Side-chain substitutions in a minibinder against a Burkholderia DUF4174 protein

The surface that the binder covers on the DUF4174 domain-containing protein from Burkholderia centres on a glycine-rich strand, with hydrophobic side chains nearby and charged and polar loops on either side. The binder is a 67-residue miniprotein. All structures and binding changes described here come from computer prediction, with no laboratory measurement.

Target sequence: MKLSRLAACALILAMTSVTAAHARDLDKRDPDRAQILAAVHRLNDRDPNLKDYRYVVVDLLKDRDAAFLCVALAEKDGGLILTDDQAGIMTFALENRHPQWVAINLGGVGFAAGARPVQSDCVVDGRTVNTRADIDAALKAKGRKPFASR

Starting binder sequence: MKIKVKYVKIELSKEEYEELIAMPETLYLYLSKELSKKYGVSPDNIWLFFFPKPDGSVTVYGWLYIN

Predicted complex (target, then binder):
Amino acid sequence: MKLSRLAACALILAMTSVTAAHARDLDKRDPDRAQILAAVHRLNDRDPNLKDYRYVVVDLLKDRDAAFLCVALAEKDGGLILTDDQAGIMTFALENRHPQWVAINLGGVGFAAGARPVQSDCVVDGRTVNTRADIDAALKAKGRKPFASR
Amino acid sequence: MKIKVKYVKIELSKEEYEELIAMPETLYLYLSKELSKKYGVSPDNIWLFFFPKPDGSVTVYGWLYIN
Repeated sequence: MKLSRLAACALILAMTSVTAAHARDLDKRDPDRAQILAAVHRLNDRDPNLKDYRYVVVDLLKDRDAAFLCVALAEKDGGLILTDDQAGIMTFALENRHPQWVAINLGGVGFAAGARPVQSDCVVDGRTVNTRADIDAALKAKGRKPFASR
Repeated sequence: MKIKVKYVKIELSKEEYEELIAMPETLYLYLSKELSKKYGVSPDNIWLFFFPKPDGSVTVYGWLYIN
């Protein structure tokens, strides 16, 4: 049956696409994960209104010495922070400048309260970030220099 | 050191939004430069959030970190 062979091929491609996208949060035991979050805390702790919030990690991609982080901010009880009854995600590009990661804010996108953020919400200028080249493009679109590190 | 945060709200009509996104410069960069000029804040201290509406208009919320 020709249709069953085509369906199997489509299923395989869909499964590989989903698996590739699923490898987007670092293992919680990976020491880079804690260091990346610490770098964002160093950037955000300048604002006393942000200092005590939890970060809900929605997406975290690392490619060697570059990373992309997408978070929602939450109270300690897990409730998402709202502005005008809307929740938002914040996105960051990060570079490991050895010995520390350094974060650059890429801005954010609002969504309706009550929705749980998912990886597809983590867009920069309407585009998903999947590769090191996407991180560099996002920096350029914001008038920032691309990362010098590998 | 004490940092002040200024919150700004920019309402873009559908027509204004469509004109601005047709520029070669991204809307994020354009607005952050305009706010930087208006408030004297480095663009690195301006964070923008975009909230599109069903009628095609866009509300932009800005967080400006002063001092």

What happens with leucine in place of Trp47, on the binder's second strand? Predicted binding is greatly reduced. The tryptophan rests against the target's Asn44, Met90 and Asn105, whereas the leucine candidate cannot be placed reliably on the target. Leucine is hydrophobic too, but probably too small to cover the same patch.

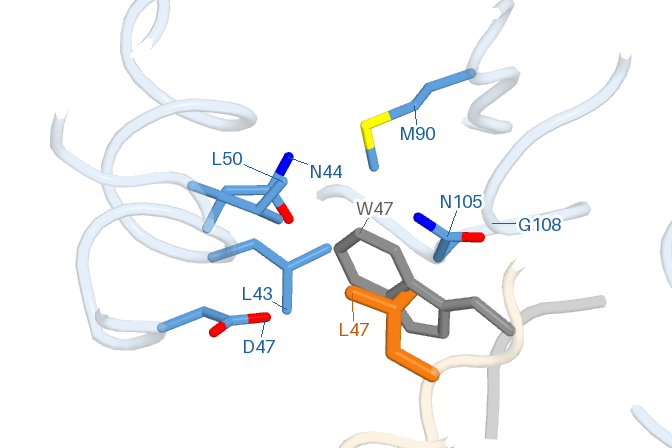
Leucine in place of binder Trp47 near target Asn44, Met90 and Asn105, with the old side chain gray, the new one orange and target residues blue. These views use one predicted model apiece and draw its polar contacts as dashes; only those that persist from model to model count as bonds in the text.

How does the binder fare with leucine in place of Asp44 and aspartate in place of Asn45? Predicted binding drops sharply, and the docking becomes uncertain. In the starting loop, Asp44 forms a salt bridge with target Arg144, while Asn45 only grazes target Arg46. Losing the charge pair may matter, but the two effects cannot be separated.

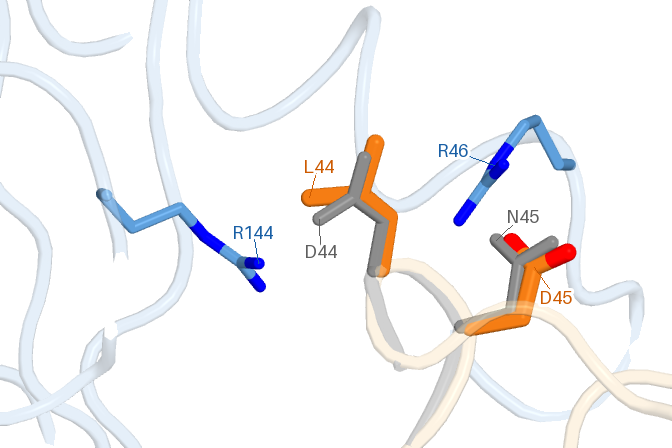
Leucine and aspartate in place of binder Asp44 and Asn45, overlaid on the earlier pose near target Arg46 and Arg144.

What about asparagine in place of Phe49, on the binder's second strand? This greatly reduces predicted binding and leaves no dependable bound arrangement. The phenylalanine lies against target Met90 and Gly108, a nonpolar surface that a short, polar amide probably covers poorly.

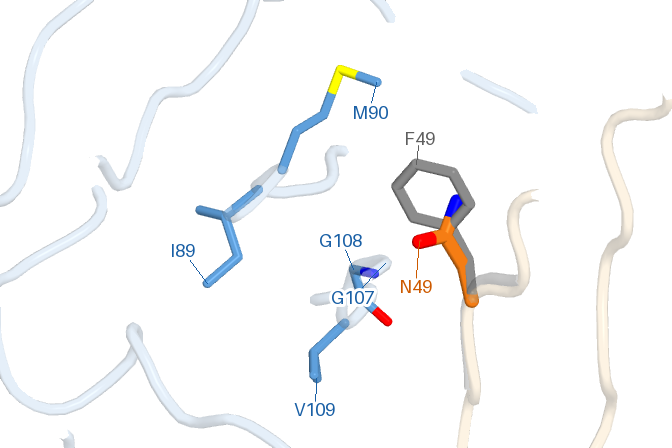
Asparagine in place of binder Phe49, overlaid on the earlier pose near target Met90 and Gly108.

What follows from serine in place of Leu29 with tryptophan in place of Phe49? Predicted binding is much reduced, with no clear placement of the binder. Leu29, in its second helix, originally touches target Gly143. Serine offers less nonpolar surface there, and tryptophan may crowd target Met90 and Gly108; either could be responsible.

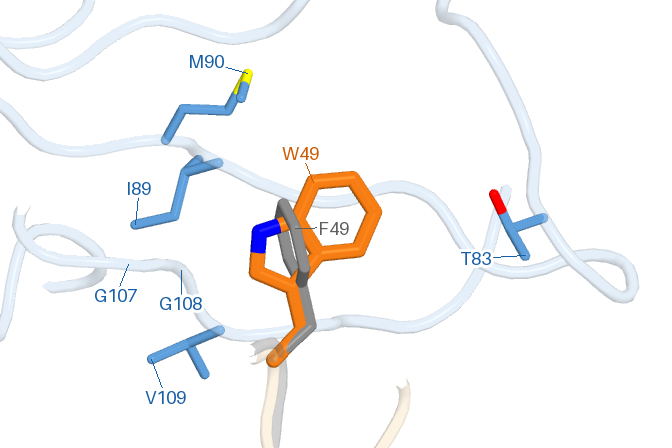
Tryptophan in place of binder Phe49, superimposed on the earlier pose beside target Met90 and Gly108.

Suppose the binder has leucine in place of Asp44 and isoleucine in place of Phe51? The reduction in predicted binding is large, and the complex is uncertain. This candidate gives up both the salt bridge to target Arg144 and the second-strand ring lying against target Gln86 and Gly110. Branched isoleucine may fit less well over glycine, though its effect is not isolated.

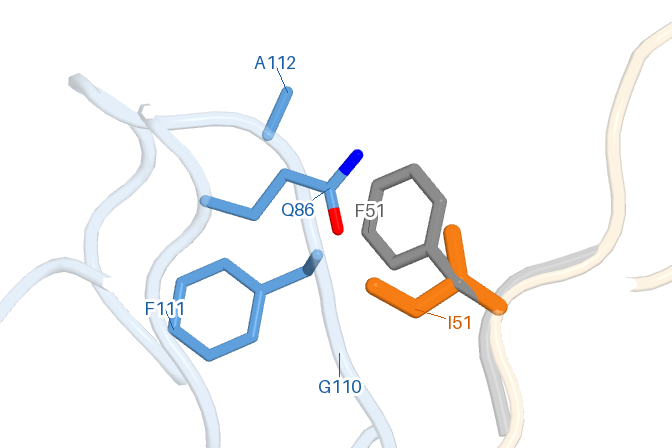
Isoleucine in place of binder Phe51, overlaid on the earlier pose near target Gln86 and Gly110.

How do histidine in place of Val5 and alanine in place of Asp44 affect the binder? Together they strongly reduce predicted binding, leaving its position unresolved. Val5, on the first strand, originally meets target Asp47. Histidine is bulkier, and alanine cannot pair with target Arg144, so both are possible causes.

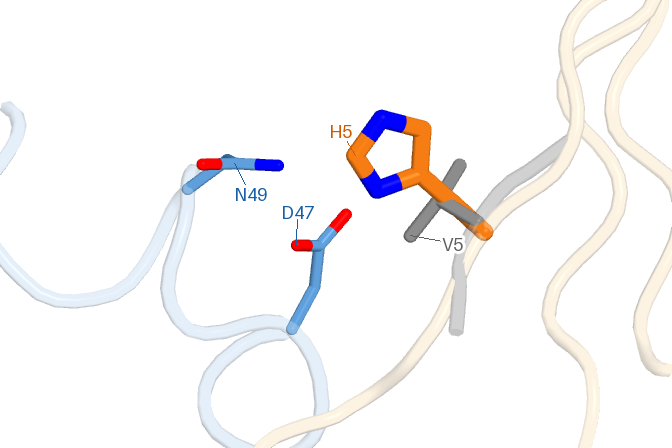
Histidine in place of binder Val5, superimposed on the earlier pose near target Asp47 and Asn49.

What comes of threonine in place of Ile3 with tyrosine in place of Phe49? Predicted binding is reduced, though less severely, and the docking is again unreliable. The binder's loop residue Ile3 originally leans on target Arg46. Threonine shrinks that side chain, while tyrosine adds a hydroxyl near target Met90; the extra polarity at either site may be costly.

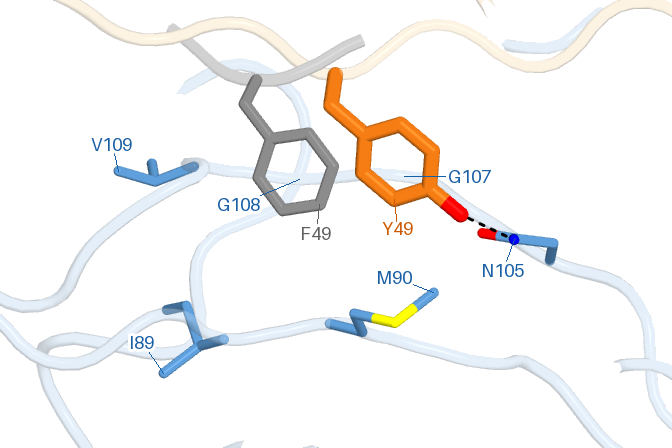
Tyrosine in place of binder Phe49, with target Met90, Asn105 and Gly108.

And isoleucine in place of Lys9 with leucine in place of Phe49? Predicted binding falls steeply, and no trustworthy complex emerges. Lys9, on the binder's first strand, scarcely reaches target Asp84. That makes a poor fit of leucine over target Met90 and Gly108 a plausible cause, although the lost positive charge could also contribute.

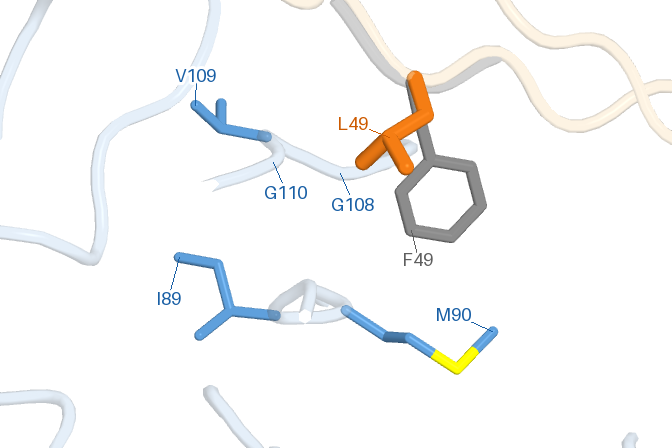
Leucine in place of binder Phe49, overlaid on the earlier pose near target Met90 and Gly108.

What is the effect of tryptophan in place of Phe51 and arginine in place of Tyr65? Predicted binding is heavily reduced, and the binder has no settled position. One substitution enlarges the ring beside target Gln86 and Gly110; the other removes a third-strand ring resting on target Asp47. Arginine could in principle pair with that aspartate, but nothing here shows it doing so.

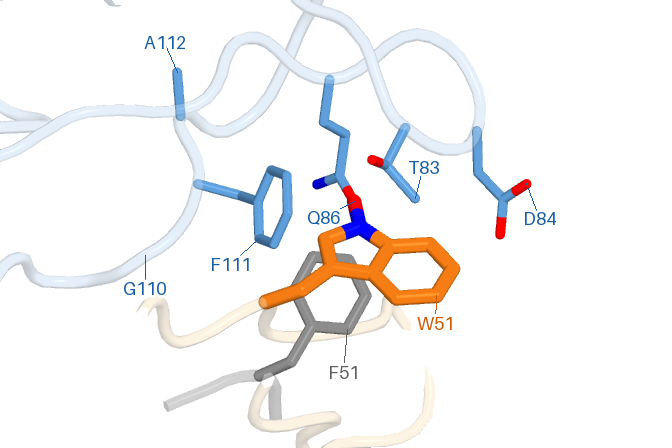
Tryptophan in place of binder Phe51, with target Thr83, Gln86 and Gly110.

How does a candidate with glutamate in place of Asp44 and methionine in place of Phe49 compare? Predicted binding is improved over the starting design, making this the best design so far, and both substitutions carry forward. Binder Glu44 touches target Arg144 without the former salt bridge. Met49 keeps the contacts with target Met90 and Gly108 and adds Gly88, which binder Phe51 now also reaches, while binder Trp63 loses target Leu50. Flexible methionine may follow this surface better than a rigid ring, but the credit belongs to the pair.

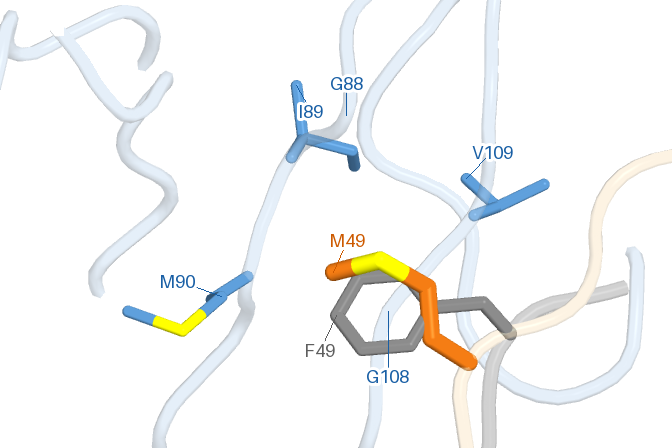
Methionine in place of binder Phe49, with target Gly88, Met90 and Gly108.

On this new background, what does aspartate in place of the binder's Trp47 do? It greatly reduces predicted binding. The tryptophan covers target Met90 and Asn105, and without it the docking is uncertain. A small, charged group is probably a poor partner for the methionine.

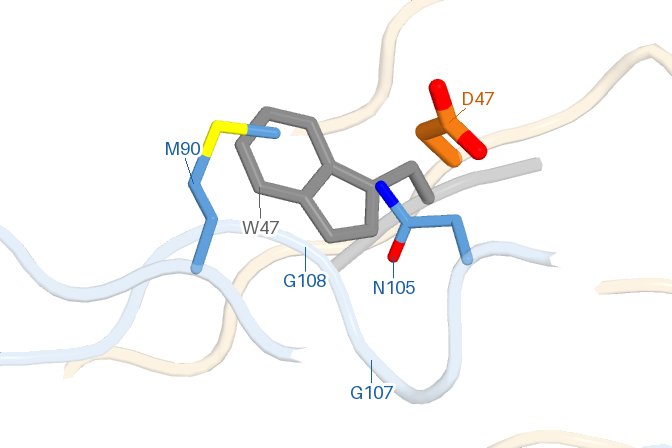
Aspartate in place of binder Trp47, with target Met90 and Asn105.

What changes with tyrosine in place of the binder's Met49? Predicted binding is reduced. Tyrosine retains target Met90 and Gly108, adds Gly107 and hydrogen-bonds to Asn105, and binder Trp63 regains target Leu50. However, both this position and binder Phe51 lose target Gly88, suggesting that the fit there matters more than the added contacts.

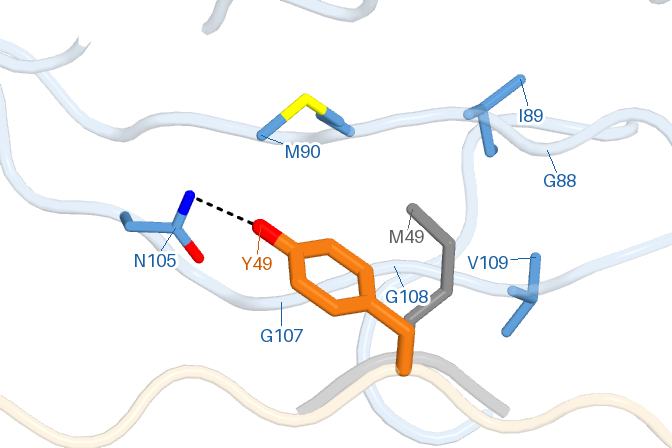
Tyrosine in place of binder Met49, with target Gly88, Met90, Asn105 and Gly107.

How does the binder respond to lysine in place of Val5 and glycine in place of Thr26? Predicted binding is sharply reduced, with no reliable placement. Val5 only brushes target Asp47 at this stage, but the loop residue Thr26 touches target Asp125 and hydrogen-bonds to the backbone of Ala141. Glycine removes that side chain and may loosen the loop, though lysine may share the blame.

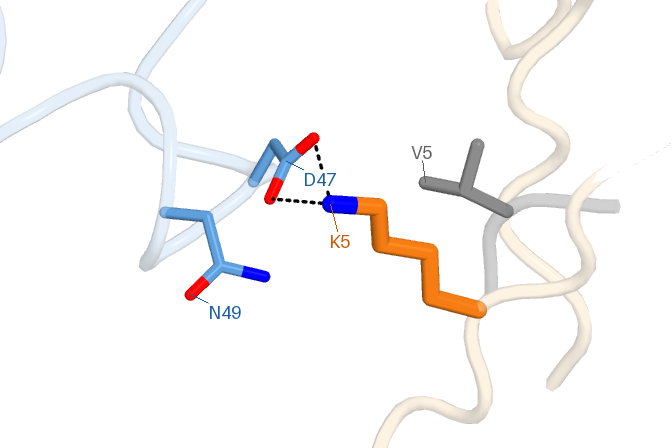
Lysine in place of binder Val5, with target Asp47 and Asn49.

What about threonine in place of Ser13, in a binder loop? Predicted binding is essentially unchanged, and the substitution is not kept. Neither residue makes a lasting contact with the target. Elsewhere, binder Glu44 loses target Arg144 and binder Phe51 loses target Gly88, which suggests that those particular contacts are dispensable.

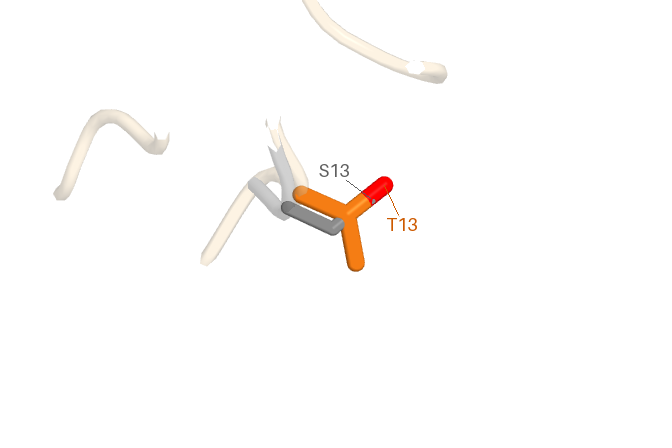
Threonine in place of binder Ser13, with no target residue near enough to show.

What results from histidine in place of Tyr28, in the binder's second helix? This candidate has reduced predicted binding. Tyrosine spans target Leu106, Gly107 and Lys142, whereas histidine keeps only Lys142. The smaller ring seems unable to bridge the target's strand and helix.

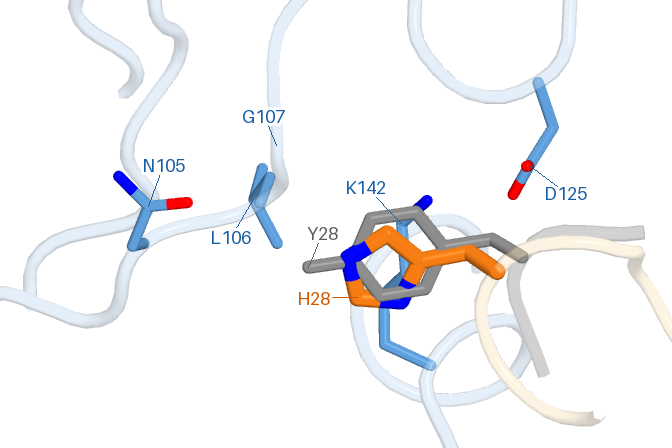
Histidine in place of binder Tyr28, with target Leu106, Gly107 and Lys142.

And methionine in place of Val5 with phenylalanine in place of Tyr28? A large reduction in predicted binding follows, and the binder's position becomes unclear. Phenylalanine preserves the ring that met target Leu106, Gly107 and Lys142 but lacks the hydroxyl. Either that loss or the longer side chain near target Asp47 could be the cause.

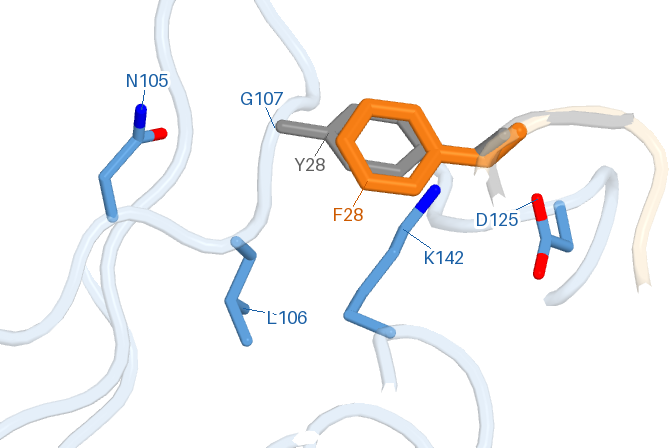
Phenylalanine in place of binder Tyr28, with target Leu106, Gly107, Asp125 and Lys142.

What does threonine in place of the binder's Leu29 bring? Predicted binding is greatly reduced. Leucine only skims target Ala141, Lys142 and Gly143, and threonine gains a hydrogen bond to the Ala141 backbone, so the contacts do not explain the result. Threonine may be less compatible with the binder's helix.

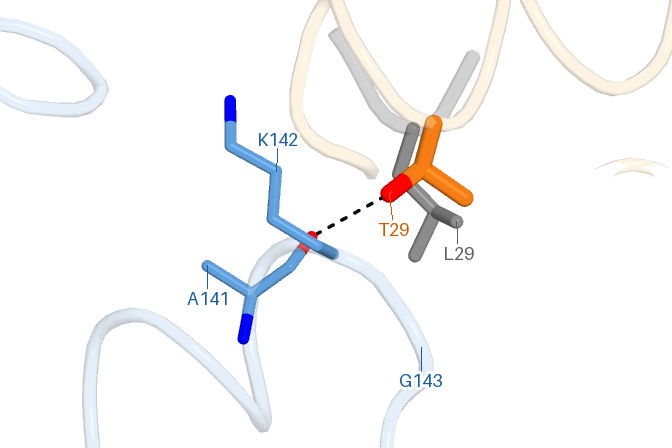
Threonine in place of binder Leu29, with target Ala141, Lys142 and Gly143.

What happens with asparagine in place of Trp63, on the binder's third strand? Predicted binding is greatly improved, and this candidate becomes the best design so far. Tryptophan makes only glancing contact with target Asp47, whereas asparagine hydrogen-bonds to it. Binder Tyr7 also comes to rest against target Asn49. A compact amide probably suits this polar loop and lets it sit closer.

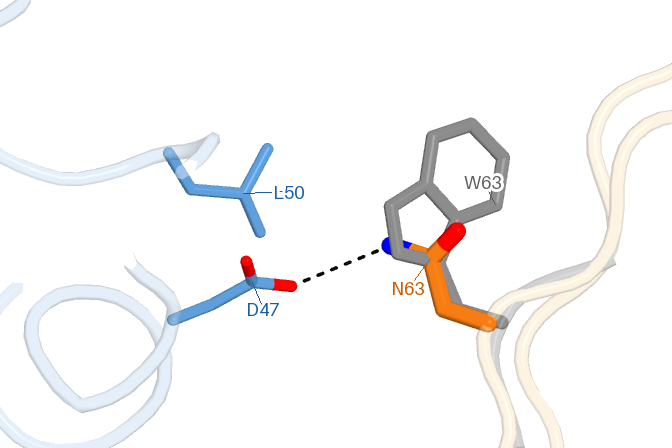
Asparagine in place of binder Trp63, with target Asp47 and Leu50.

With Asn63 carried forward, how does aspartate in place of the binder's Trp47 fare? Predicted binding is again strongly reduced, with no dependable complex. In the best design so far, the tryptophan lies against target Leu43, Asn44, Leu50, Met90 and Asn105. Aspartate would probably leave this largely hydrophobic pocket unfilled while bringing a charge into it.

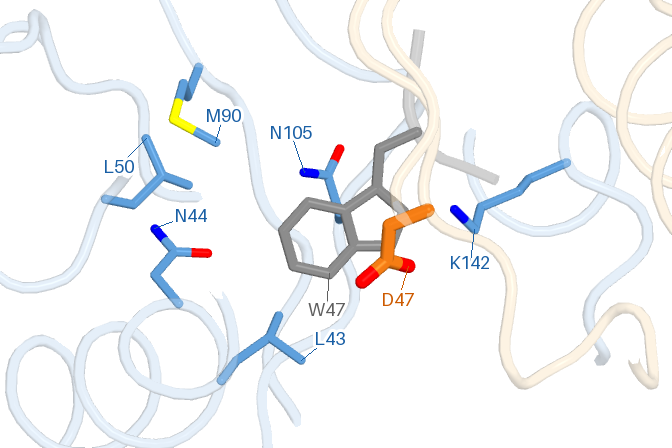
Aspartate in place of binder Trp47, with target Leu43, Asn44, Leu50, Met90 and Asn105.

The best design overall has glutamate in place of Asp44, methionine in place of Phe49 and asparagine in place of Trp63. Its predicted binding is greatly improved over the start, and its interface is modelled with confidence.

Final binder sequence: MKIKVKYVKIELSKEEYEELIAMPETLYLYLSKELSKKYGVSPENIWLMFFPKPDGSVTVYGNLYIN

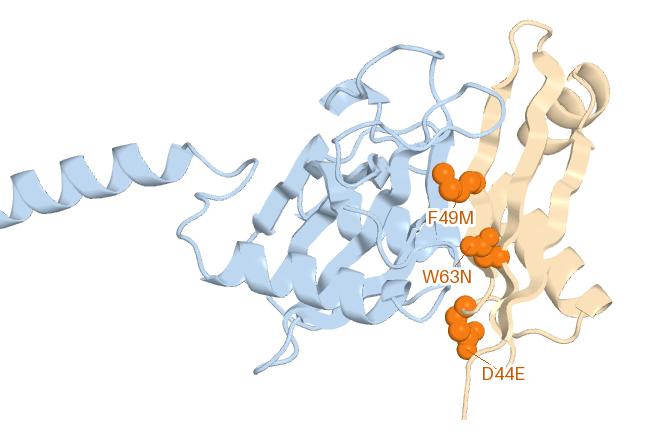
The whole final complex, with the target pale blue, the binder pale orange and the substituted side chains Glu44, Met49 and Asn63 as orange spheres.

The predictions favor a binder whose second strand pairs with the target's glycine-rich strand, through backbone hydrogen bonds from binder Leu48 to target Gly108 and from binder Phe50 to target Gly108 and Gly110. Along that binder strand, they favor a large aromatic at 47 for the pocket around target Met90, and a flexible, nonpolar methionine at 49 reaching target Gly88. Binder Phe51 stays against target Thr83, Gln86 and Gly110, though it is never varied alone.

Around this core, the predictions favor polar partners for the target's loops. A small hydrogen-bond donor at binder position 63 joins Tyr7 and Tyr65 in engaging target Asp47, while binder Lys53 and Tyr61 meet target Asp84. On the other flank, they favor keeping the binder's Tyr28 and Leu29 and, less certainly, Thr26 and an acidic residue at 44. The binder substitutions they disfavor are smaller or charged residues at 47, polar residues at 49, histidine at 28, threonine at 29 and a bulky tryptophan at 63.